# A helical minibinder against ubiquitin carboxyl-terminal hydrolase 16

The target sequence, from ubiquitin carboxyl-terminal hydrolase 16: GSHMPVCRHIRKGLEQGNLKKALVNVEWNICQDCKTDNKVKDKAEEETEEKPSVWLCLKCGHQGCGRNSQEQHALKHYLTPRSEPHCLVLSLDNWSVWCYVCDNEVQYCSSNQLGQVVDYVRKQAS

The starting binder, 92 residues long: NRGERRLAFIREVIRRFEEDVAHLRELLEEGLASEEAYERYRDEFREAQAFFREVVRNLTDEEYQEVLRRMYRILRAYYEILDEAEERRAAQ

Modelled complex:
Amino acid sequence: GSHMPVCRHIRKGLEQGNLKKALVNVEWNICQDCKTDNKVKDKAEEETEEKPSVWLCLKCGHQGCGRNSQEQHALKHYLTPRSEPHCLVLSLDNWSVWCYVCDNEVQYCSSNQLGQVVDYVRKQAS
Amino acid sequence: NRGERRLAFIREVIRRFEEDVAHLRELLEEGLASEEAYERYRDEFREAQAFFREVVRNLTDEEYQEVLRRMYRILRAYYEILDEAEERRAAQ
Repeated sequence: GSHMPVCRHIRKGLEQGNLKKALVNVEWNICQDCKTDNKVKDKAEEETEEKPSVWLCLKCGHQGCGRNSQEQHALKHYLTPRSEPHCLVLSLDNWSVWCYVCDNEVQYCSSNQLGQVVDYVRKQAS
Repeated sequence: NRGERRLAFIREVIRRFEEDVAHLRELLEEGLASEEAYERYRDEFREAQAFFREVVRNLTDEEYQEVLRRMYRILRAYYEILDEAEERRAAQ
């Protein structure tokens, strides 16, 4: 059935204006913290070909590697405590939305605002 | 041994945060939690996170994953408490 809980963090975890500004001329599908930290730190990792997933923070536009990577920069971004959580992340691989506070996927068909933002991001990344 | 002492210190700080969140939930349930309490705990968590960022470079992968997992649990509980506090205020 359709017993997915409704995420109550869409207002708090989504900031459309900040997101749109952050996405102007952004380099897509790159973990921003790995790029900043990896100044030729390990050439061997570039050769492995297994690319970690990249997740976009819907509050501010940060792109971080997912939990299938050692660094988990998307999670670390969320783990910085704030008055409103940066808890909603969008997968740039399959466009699913995750909420770290709910520890669960968010069905964006339940929110017109979220659905519109996901659609916007997909168009900008294509 | 110095590495062992550093890890023990990190684990002790994490344990204190786990207890702090449990205490904050008790205050919420008793109607005794205040906005100042929520802000104090947030600031303490932020300070600890800045400290952990400097020291995690010396942890093994397993130790690093333990820290991330426990902090994830702590922060979820904290934000869930904030959600419930907002709901209780709205219901007044």

The site centres on a target helix carrying L75, K76, Y78 and L79, flanked by loops at Q70–Q72 and T80–P85. Nearby lie the target's Y100–D103 and a basic patch around R8 and K12. The binder meets this surface with helices 2 and 3.

All structures and changes in binding here are computed, and none has been checked by experiment. Each mutant is compared with the parent, the best design up to that point.

## The edge near target Q70 and Q72

The first mutant is D61->P, in helix 3, where the aspartate hydrogen-bonds to and rests against target Q70. It is predicted to strengthen binding and becomes the parent. Proline gives up the hydrogen bond but still touches Q70, and its rigid ring may steady the start of the helix.

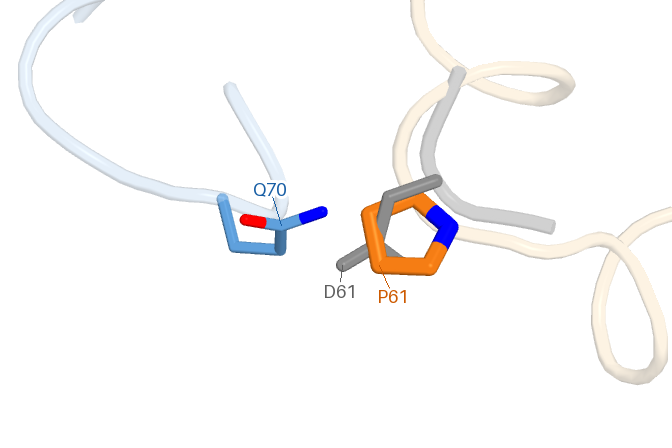
D61->P beside target Q70, with the old side chain gray, the new one orange and target residues blue. In every panel, a dashed line is a polar contact in that particular model; the text goes by what most predictions agree on, which may be fewer bonds.

L68->V shortens a helix 3 leucine lying against target Q72 and L75. Predicted binding weakens sharply. Valine touches target L75 and L79 but leaves Q72, and binder R42 and F45 lose target P81. A short, β-branched side chain may seat the helix differently.

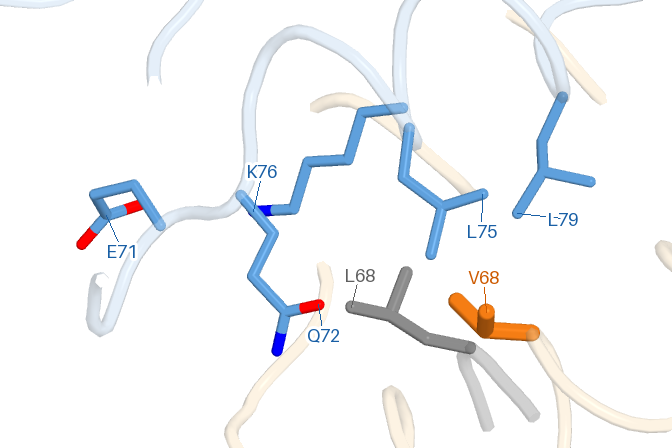
L68->V with target Q72, L75 and L79.

V56->E/L68->E changes the same leucine, along with a helix 2 valine that has no stable target contact. The pair is predicted to strengthen binding, and both mutations are carried forward. Binder E56 forms a salt bridge with target K76, despite the nearby negative charge of target E71. Binder E68 hydrogen-bonds to target Q72 and retains the contact with L75. Either glutamate could account for the gain.

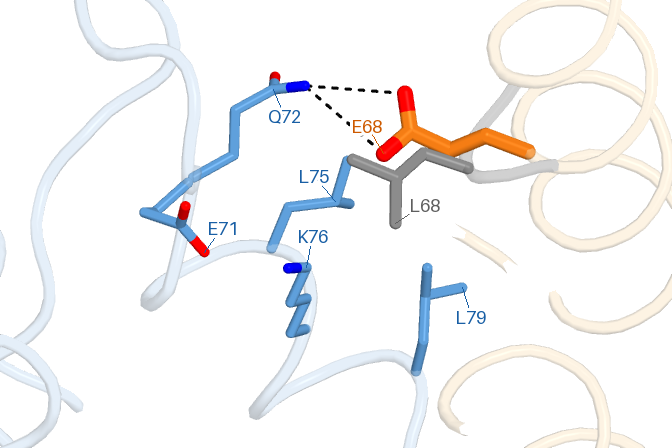
L68->E with target Q72, L75 and L79.

## Helix 3 and the face around target Y78

In L75->F/E87->L, the binder's leucine starts out against target Y78 and L79, and its glutamate is paired with target R8. This mutant is predicted to weaken binding greatly, and it yields no reliable binding pose. Crowding by the ring and loss of the charge pair are both plausible causes.

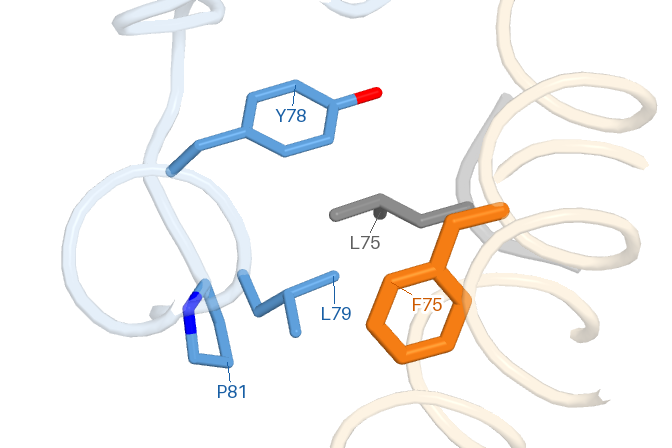
L75->F near target Y78, L79 and P81.

Y72->E/Y79->V replaces two helix 3 tyrosines. Binder Y72 lies against target L75, Y78, L79, Y100 and D103, hydrogen-bonding to D103 and the Y100 backbone. Binder Y79 touches target Y78, P85 and V101 and bonds to the R82 backbone. Predicted binding falls steeply, again without a trustworthy pose. Much aromatic surface is removed, and a glutamate at 72 would probably be repelled by target D103.

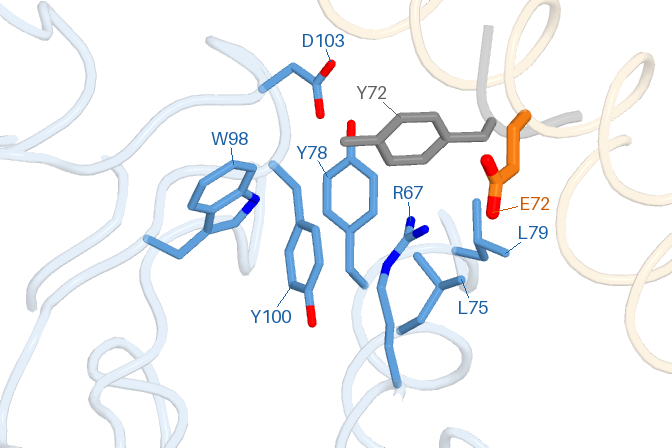
Y72->E laid onto the parent's pose, near target L75, Y78, Y100 and D103.

## Around target K76 and Q72

R53->P/E56->M alters the helix 2 residues that meet target K76: the arginine touches it and bonds to its backbone, while the glutamate pairs with its charge. The mutant is predicted to weaken binding. Neither replacement holds a lasting target contact. The missing salt bridge may be responsible, though proline could also distort the helix.

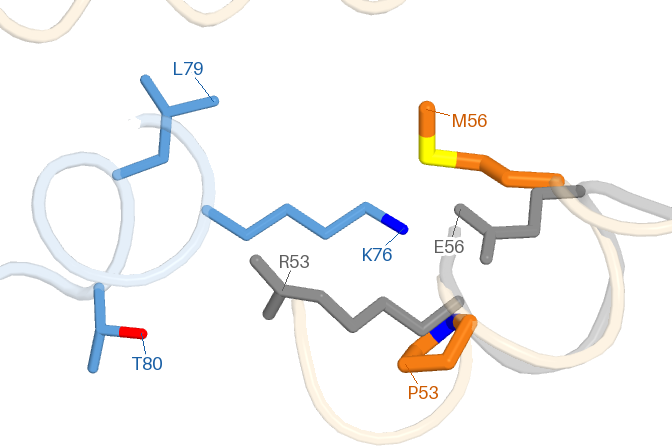
R53->P/E56->M near target K76, L79 and T80.

E39->D/E68->L shortens a helix 2 glutamate with no regular partner and restores leucine at 68, where glutamate meets target Q72 and L75. Stronger binding is predicted, so this becomes the parent. Binder D39 stays clear of the target, L68 rests on target Q72, and binder P61 and Y64 make hydrogen bonds to target Q70 and E71. Leucine may seat this end of the helix better, which suggests that the earlier gain came from E56, although neither mutant isolates it.

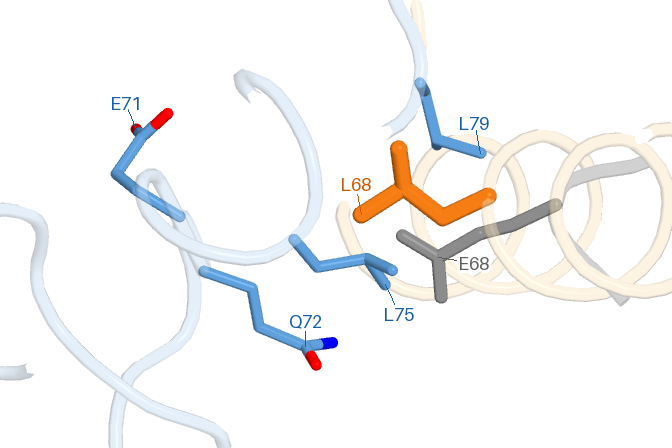
E68->L with target Q72, L75 and L79.

## From target Y78 to D103

L75->M/R76->V changes neighbours in helix 3. The leucine contacts target Y78 and L79, while the arginine lies on target D103 and hydrogen-bonds to the backbone of Y100 and V101. A large weakening is predicted. Methionine keeps the leucine's partners and adds target P81, but valine merely touches V101. The lost backbone bonds are a likely cost, although the methionine may contribute.

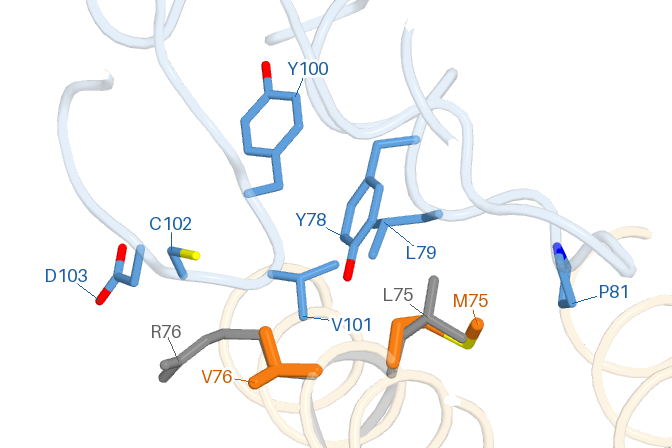
L75->M/R76->V with target Y78, L79, Y100, V101 and D103.

R46->I/Y72->M replaces a helix 2 arginine that touches target P81 and bonds to its backbone, together with the tyrosine spanning target L75, Y78, Y100 and D103. The pair is predicted to weaken binding substantially. Isoleucine still touches P81, methionine reaches only target L75, and the hydrogen bonds at both positions vanish. Hydrophobicity alone seems a poor substitute for side chains that both pack and bond.

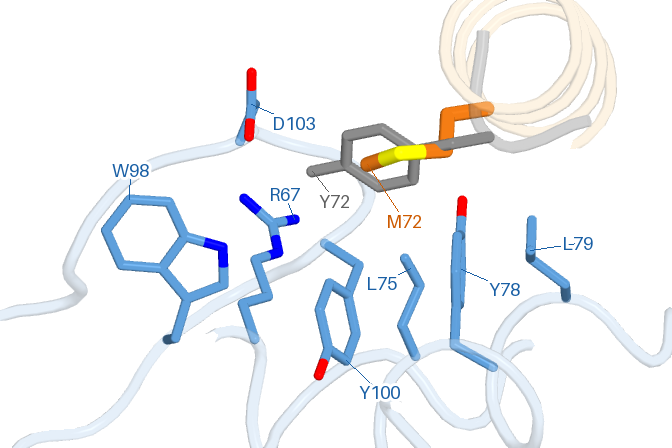
Y72->M near target L75, Y78, Y100 and D103.

## The target loop from P81 to P85

R42->D/Y79->I removes a helix 2 arginine lying on target P81 and R82, and the tyrosine that meets target Y78, R82, P85 and V101. Predicted binding is essentially unchanged, so the parent stays. Aspartate has no steady partner, and isoleucine keeps only Y78 and V101. Binder F45 and R46 leave target P81, while binder R2 and R6 pair with target E71 and binder R5 with target D37. These new salt bridges may offset the losses.

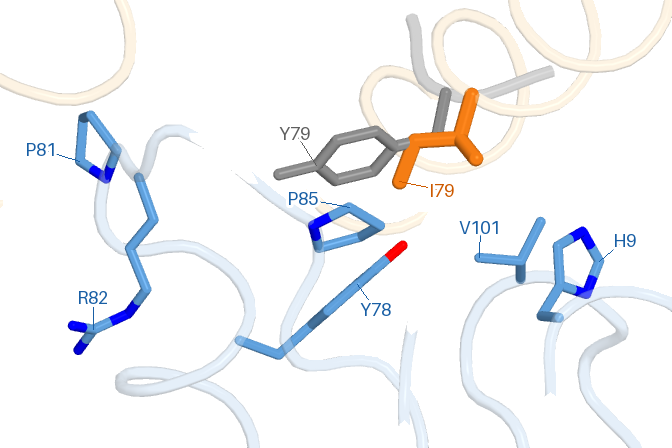
Y79->I near target Y78, P85 and V101.

Q49->K/Y79->W enlarges that tyrosine and replaces a helix 2 glutamine that touches target L79 and bonds to its backbone. The prediction is for little change in binding. Lysine finds no stable partner, while tryptophan covers target Y78, E84, P85 and V101 without the bond to R82. The binder shifts, trading contacts at target P81 for the same N-terminal salt bridges, perhaps an even exchange.

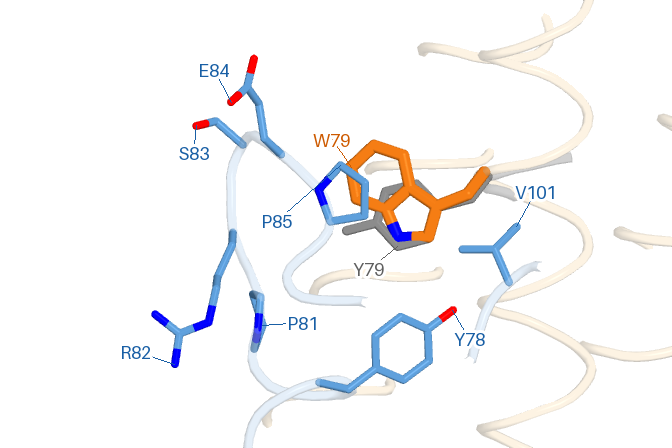
Y79->W with target Y78, E84, P85 and V101.

P61->D/Y79->W combines the same tyrosine mutation with reversal of the proline, whose backbone hydrogen-bonds to target Q70. Binding is predicted to stay about level. Aspartate only grazes Q70, and tryptophan makes the same contacts as before. Binder R42 and F45 leave target P81 as R5, R6 and F9 reach the target, so the earlier advantage of proline may be masked in this arrangement.

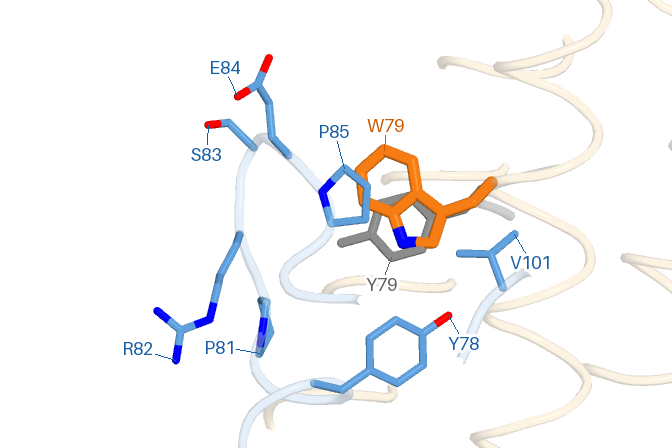
Y79->W, from the P61->D/Y79->W mutant, with target Y78, E84, P85 and V101.

L75->Y/E84->R, in helix 3, changes the leucine against target Y78 and L79 and a glutamate with no steady contact. It is predicted to weaken binding markedly. Binder R84 also lacks a partner. The tyrosine retains the leucine's contacts and bonds to the target L79 backbone, but binder R42 and F45 lose target P81. Phenylalanine, methionine and tyrosine at 75 all occur in much weaker predicted binders, suggesting a space fitted to leucine, though each comes with another mutation.

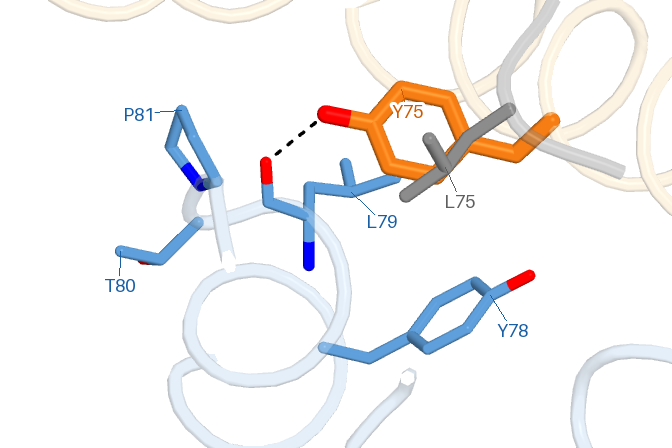
L75->Y with target Y78, L79 and P81.

## The target's basic patches

E56->K/D83->E reverses the charge paired with target K76 and lengthens a helix 3 aspartate that forms salt bridges with target R8 and K12 and hydrogen-bonds to H9. Predicted binding is far weaker, and the pose is too uncertain to assign contacts. Lysine would be expected to repel K76, and the longer acid may fit the basic patch poorly.

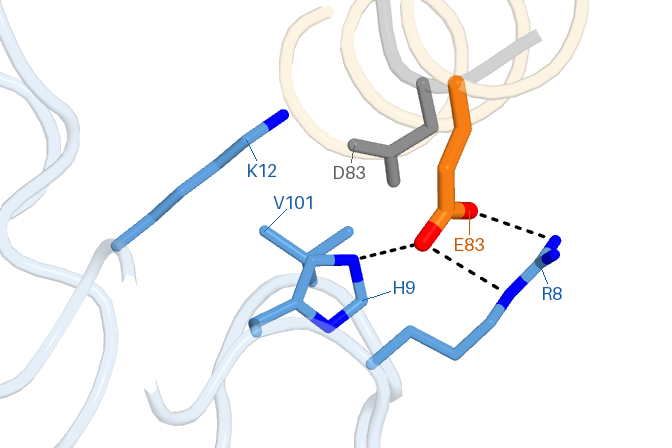
D83->E near target R8, H9 and K12.

E56->Q/E80->F neutralises the partner of target K76 and replaces a helix 3 glutamate that just brushes target V101. Here the prediction is a large loss of binding. Glutamine still hydrogen-bonds to K76, and phenylalanine settles against V101. Together with the methionine and lysine mutants, this suggests that position 56 needs a negative charge, although F80 may carry its own cost.

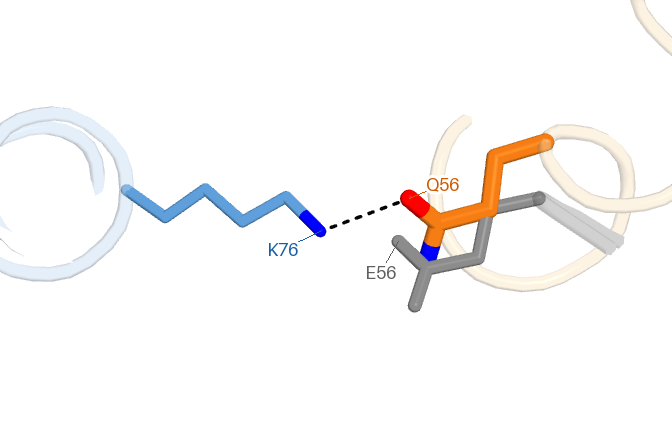
E56->Q beside target K76.

## The flanks around target L79 and P81

M71->L/E80->R changes that same glutamate near target V101 and a helix 3 methionine resting on target L79. The mutant is predicted to leave binding much as it is. Leucine keeps the L79 contact, and arginine scarcely reaches V101. The binder shifts, with R42 and F45 leaving target P81 and R2 and R6 pairing with target E71, changes that may balance out.

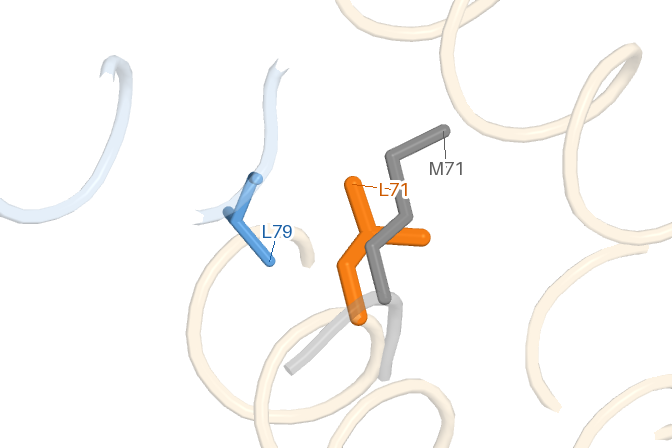
M71->L beside target L79.

Y64->H/Y79->D replaces the helix 3 tyrosine that lies on target Q70 and E71 and bonds to the E71 backbone, as well as the one beside target Y78, R82, P85 and V101. No appreciable change in binding is predicted. Histidine hydrogen-bonds to target Q70 and K76, while aspartate bonds to target Y78 and still touches P85 and V101. Position 79 thus seems permissive, which points to Y72->E as the likelier problem in Y72->E/Y79->V.

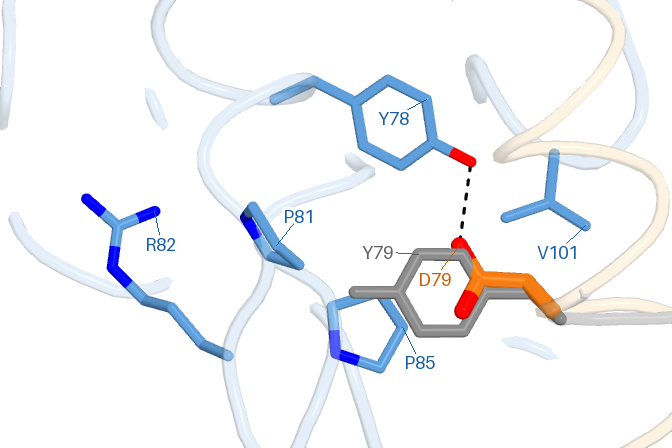
Y79->D with target Y78, P85 and V101.

R42->E/F45->V changes two helix 2 residues that rest on target P81, the arginine also touching R82. Predicted binding remains comparable to the parent's. Neither new side chain keeps a target contact, and binder R46 leaves P81 too. Salt bridges from binder R2 to target E71 and binder R5 to target D37 may compensate.

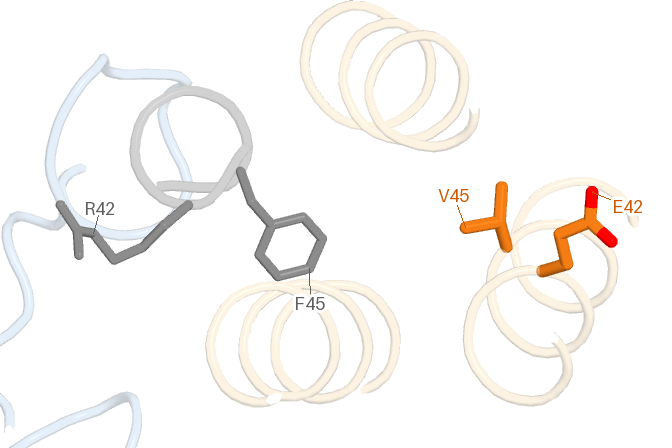
R42->E/F45->V, with the parent laid onto the new pose and no target residue close enough to be drawn.

## What the target asks of a binder

The best design overall carries E39->D/V56->E/D61->P. It is predicted to bind much more strongly than the starting binder, and its interface is modelled with confidence.

Its sequence: NRGERRLAFIREVIRRFEEDVAHLRELLEEGLASEEAYDRYRDEFREAQAFFREVERNLTPEEYQEVLRRMYRILRAYYEILDEAEERRAAQ

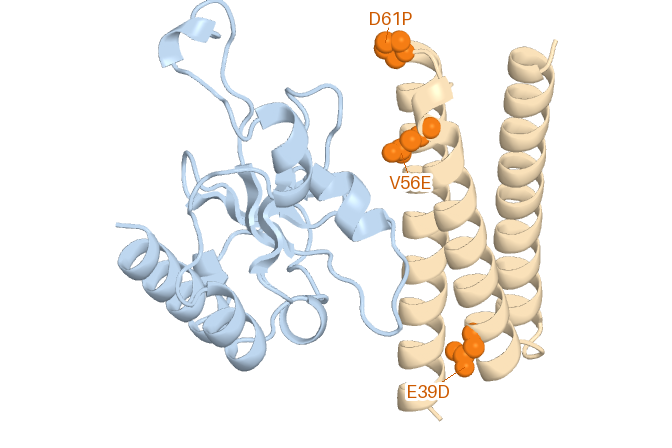
The final complex, with the target pale blue, the binder pale orange and side chains that differ from the start as orange spheres.

The predictions favor an interface carried by helix 3. Binder Y72 supplies a ring against target L75 and Y78 and hydrogen bonds to Y100 and D103. Binder L75 offers a compact hydrophobic side chain to target Y78 and L79, and R76 reaches the target backbone at Y100 and V101. Toward target Q70 and Q72, proline is favored at 61 and leucine at 68.

Acidic side chains suit the basic flanks, with binder E56 facing target K76 and binder D83, E86 and E87 facing target R8 and K12. Positions 42, 45, 49, 64, 71 and 79 appear more tolerant, though changes there often rearrange other contacts.

The predictions argue against valine at 68, aromatic rings at 75, losing the tyrosine at 72 or the arginine at 76, and removing or reversing the charge at 56. Only the valine is tested alone, so the other cautions are inferences from paired mutations.